The target is the iron-molybdenum cofactor biosynthesis protein of a candidate division WOR-3 bacterium.

Target sequence: MIKKIATASEDGKVLSSHFGRAKGFVIIEVENSEIKSISFVPNSEPCGNHECDEYHGEHHSRGSKHERILKNLEGVDIVIAGGMGGAIYEELKRAGKQVFITDQRDIMEAIKLLLEGKLDNLEELLH

Starting nanobody binder, numbered sequentially: QVQLQESGGGLVQAGGSLRLSCAASGRTSGVGNIGWFRQAPGKEREFVAAINLLFETTKYVDSVKGRFTISRDNSKNTVYLEMNSLKPEDTAVYYCGAILRGARSTDPVDNVSYWGQGTQVTVSS

All structures and binding outcomes here come from computation, not from experiment.

The first mutant carries N111E in the binder's CDR3 loop, where N111 has no lasting contact with the target. This substitution is predicted to strengthen binding greatly. E111 forms a salt bridge with target K118, and this new pairing of opposite charges probably explains the gain. The mutant becomes the baseline, the design on which further substitutions are made and judged.

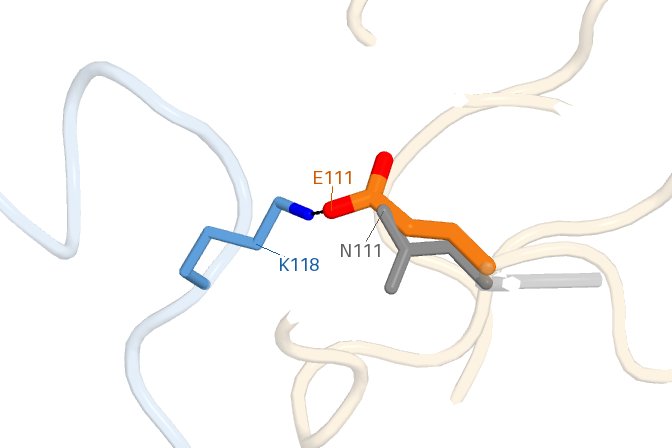
Binder N111E beside target K118, with the old side chain gray, the new one orange and the target blue. Only one of the repeated predictions is pictured each time, with dashes for its possible hydrogen bonds; the text follows the consensus of the predictions, so the two can differ.

R104L replaces a CDR3 arginine that hydrogen-bonds to the backbone of target K118. Introduced into the binder, it gives a predicted affinity that is severely compromised. The mutant cannot be placed reliably on the target, so its contacts are unknown. Leucine lacks both charge and polarity, and either loss could matter. R104 stays.

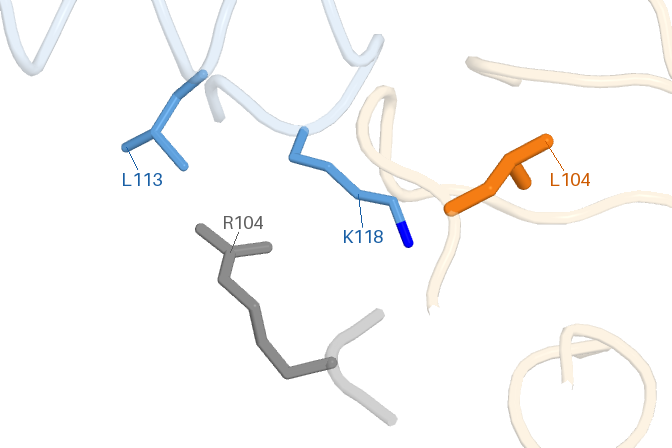
Binder R104L, overlaid on the baseline pose, with target L113 and K118.

F55V changes a CDR2 residue whose ring rests against target K3, V30, I78, L114 and L115. Modelled binding is greatly impaired. Valine reaches only K3 and L115, and new packing between binder R104 and target K118 does not compensate. The smaller side chain probably leaves much of this hydrophobic patch uncovered, and the baseline keeps F55.

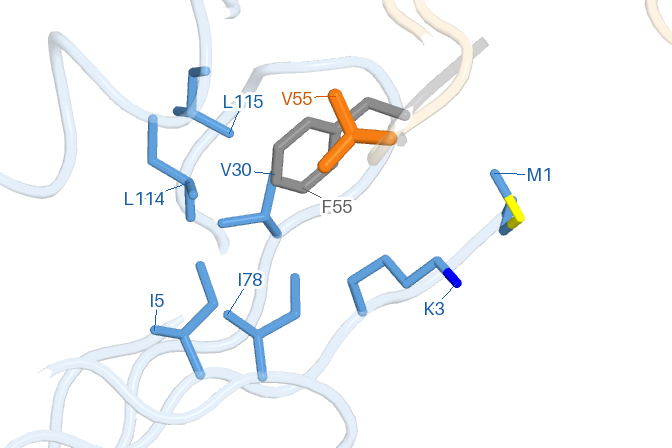
Binder F55V among target residues including K3, V30, I78, L114 and L115.

In CDR1, N33A removes an amide that hydrogen-bonds to the backbone of target E116. The change seems to hurt predicted binding badly. No trustworthy arrangement of the complex emerges. Alanine's methyl group cannot make that bond, which suggests that N33 helps anchor the binder. The substitution is dropped.

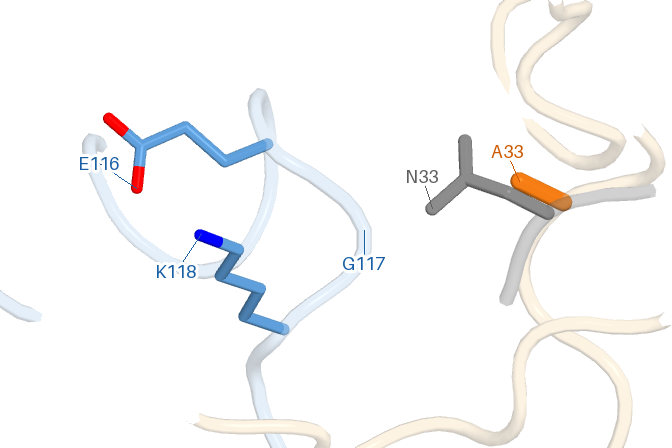
Binder N33A with target E116, G117 and K118.

N52Y puts an aromatic ring in CDR2, where asparagine hydrogen-bonds to the backbone of target L115. It is predicted to weaken binding sharply. Tyrosine bonds to the backbone of target L114 instead and lies against L114, L115 and G117, while binder R101 gains a hydrogen bond to target Q98. However, binder N33, T57 and R101 lose contacts with target E116, S33 and L119, respectively. The bulky ring may make its own contacts at its neighbours' expense. N52 stays.

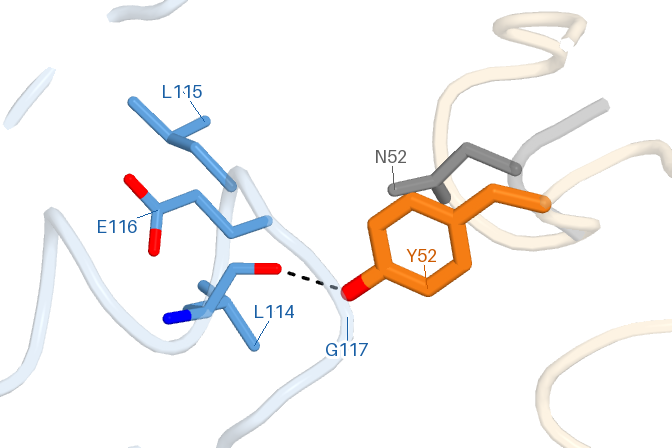
Binder N52Y with target L114, L115, E116 and G117.

F55E swaps the ring covering target K3, V30, I78, L114 and L115 for an acidic side chain. The resulting affinity is computed to be much lower, and the binder's placement becomes uncertain. Although glutamate could in principle pair with target K3, the rest of the patch is nonpolar, and burying a charge there is probably costly. The baseline is unchanged.

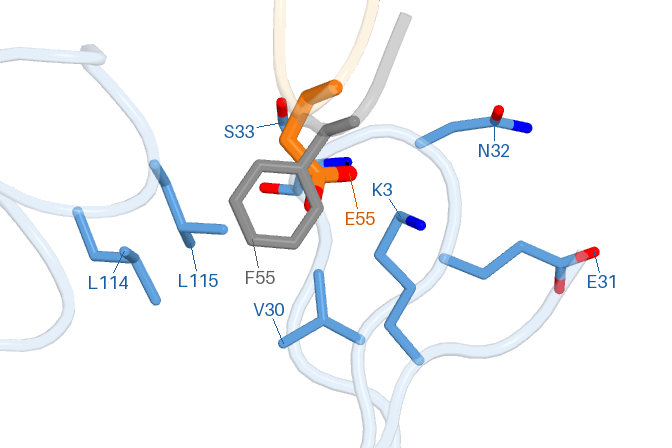
Binder F55E among target residues including K3, V30, L114 and L115.

Next door in CDR2, L54H alters a leucine that touches target I78, F100 and L114. Predicted binding is heavily impaired. There is no dependable structure to read contacts from, but a polar imidazole ring plausibly suits these hydrophobic partners less well than leucine does. L54 is retained.

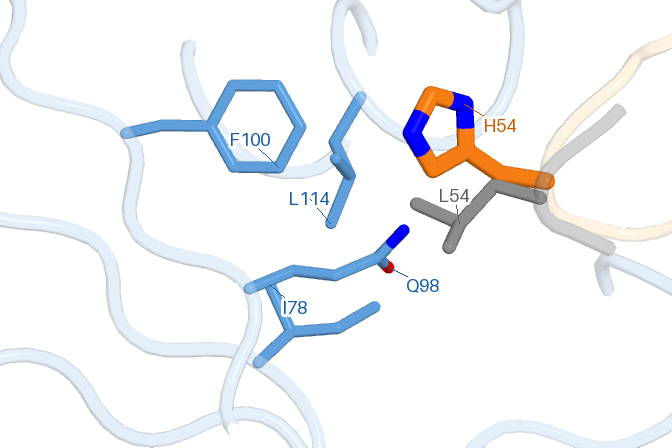
Binder L54H with target I78, Q98, F100 and L114.

R104K exchanges one basic residue for another at the position that bonds to the backbone of target K118. The change seems to do essentially nothing to predicted binding. Lysine holds no consistent contact, and binder T57 stops packing against target S33. Since lysine is tolerated and leucine is not, charge or polarity probably matters more here than the hydrogen bond itself. The baseline keeps R104.

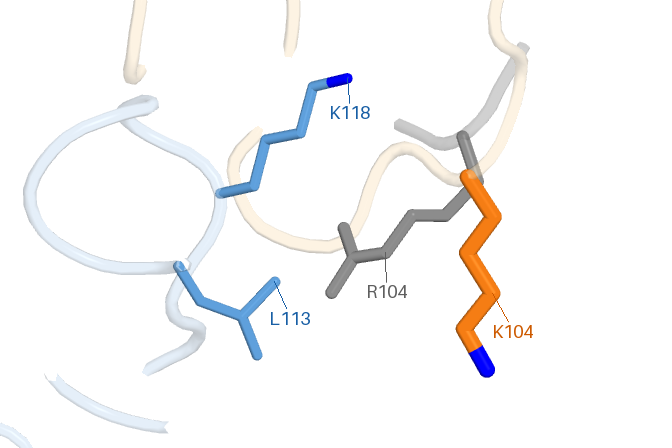
Binder R104K with target L113 and K118.

E111L substitutes leucine for the glutamate paired with target K118. It weakens binding in the model. Leucine finds no stable partner, although binder R104 gains packing against K118. Neither asparagine nor leucine matches glutamate here, which supports the salt bridge as the source of its advantage. E111 stays.

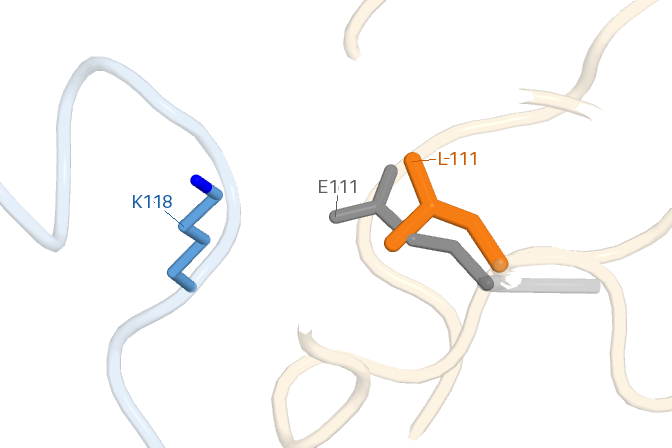
Binder E111L with target K118.

I99L reshapes a CDR3 side chain that only grazes target K118. It gives a predicted affinity that is roughly conserved. Leucine makes no persistent contact, so this position probably contributes too little to the interface for a swap between isomers to register. The substitution is not carried forward.

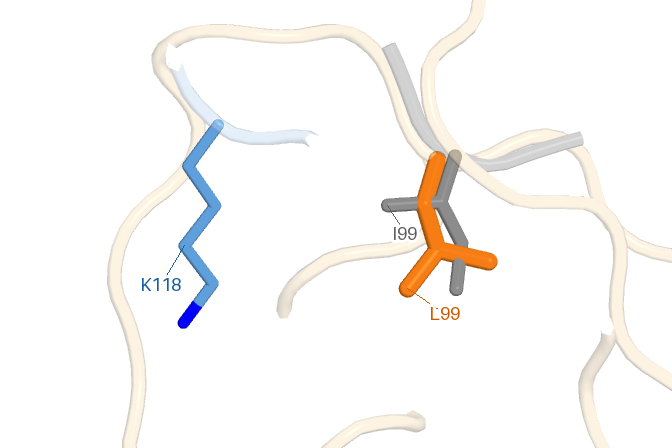
Binder I99L with target K118.

G102N adds a side chain to a CDR3 glycine that lightly brushes target D120. Predicted binding is improved. Asparagine also just skims D120, so the contacts do not explain the gain. One possibility is that replacing flexible glycine steadies the loop. The baseline is now G102N/N111E.

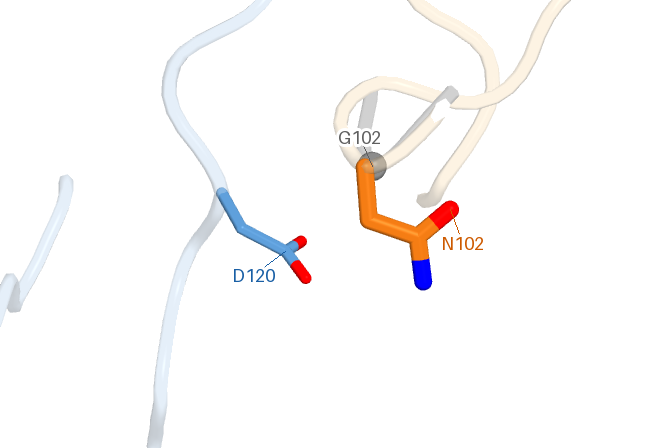
Binder G102N with target D120.

N52K puts a long, positive side chain in place of the amide bonded to the backbone of target L115. In the prediction, the change hurts a great deal. Lysine leans on target E116 but gives up the backbone bond, while binder L54 loses target Q98 and binder F55 loses target I78. As with tyrosine, a larger residue appears to disturb the surrounding fit. N52 remains.

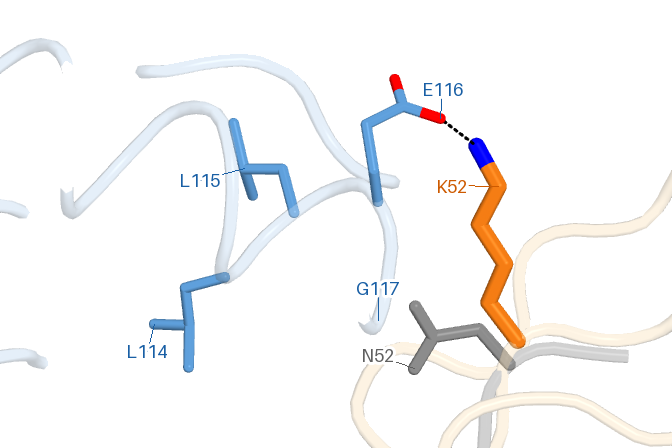
Binder N52K with target L114, L115, E116 and G117.

T57L replaces a CDR2 threonine that touches target N32 and hydrogen-bonds to S33. It is expected to weaken binding. Leucine rests against S33 without the bond, and binder R101 loses its packing with target D120. This polar target loop seems better served by a hydroxyl than by added hydrocarbon, and T57 is kept.

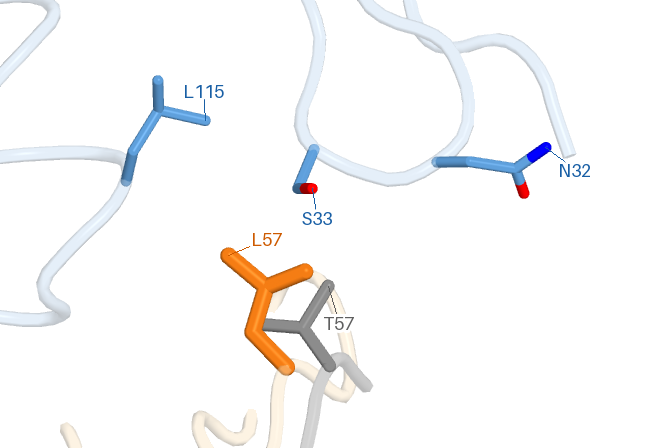
Binder T57L with target N32, S33 and L115.

L54F introduces an aromatic ring where the baseline's leucine nestles among target I78, Q98, F100 and L114. The computed affinity is severely compromised. Phenylalanine retains only I78 and Q98, and neighbouring binder F55 loses target V30. Hydrophobicity alone is apparently insufficient, since the larger, flatter side chain seems to fit poorly. L54 stays.

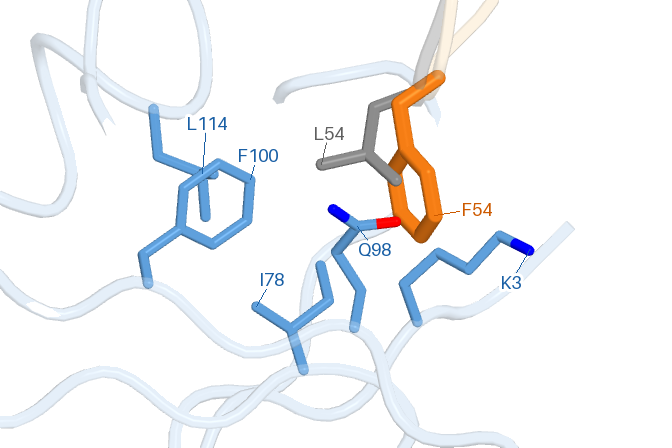
Binder L54F with target K3, I78, Q98, F100 and L114.

L54Q offers an amide to the same partners of leucine, target I78, Q98, F100 and L114. Modelled binding is strongly impaired. Glutamine touches I78 and hydrogen-bonds to Q98 but loses F100 and L114, while binder R101 parts from target G117. The new bond probably cannot repay the lost nonpolar packing, and the baseline stands.

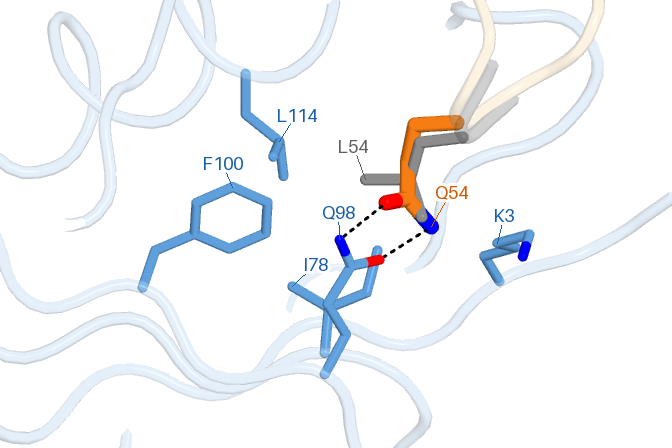
Binder L54Q with target K3, I78, Q98, F100 and L114.

The best design overall is G102N/N111E, which has a confidently modelled interface and is predicted to bind far better than the starting nanobody.

Final sequence: QVQLQESGGGLVQAGGSLRLSCAASGRTSGVGNIGWFRQAPGKEREFVAAINLLFETTKYVDSVKGRFTISRDNSKNTVYLEMNSLKPEDTAVYYCGAILRNARSTDPVDEVSYWGQGTQVTVSS

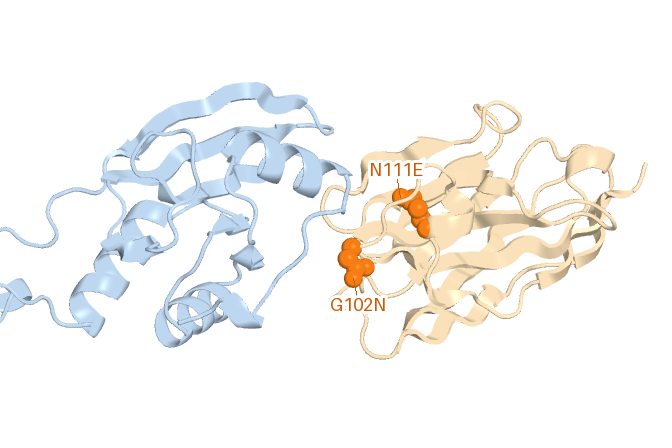
The whole final complex, with the target pale blue, the binder pale orange and binder N102 and E111 as orange spheres.

Against this target, the predictions favor a closely fitted hydrophobic pair supported by polar contacts. Binder L54 and F55 cover the patch where target V30, I78 and F100, on strands, meet L114 and L115, on a helix. Position 54 does best with leucine's shape and position 55 with a large nonpolar ring. Short amides at binder N33 and N52 bond to the target backbone at E116 and L115, while the hydroxyl of binder T57 suits target S33.

In CDR3, the predictions favor an acid at 111 to pair with target K118, a basic residue at 104 despite the like charge of K118 nearby, and asparagine over glycine at 102. Binder R101 lies along target F100 and G117 to D120, and the backbone of binder A103 bonds to K118, though neither position is tested. The changes to avoid are polar or bulkier residues at 54, a small or acidic one at 55, large ones at 52, and nonpolar replacements at 33, 57, 104 and 111.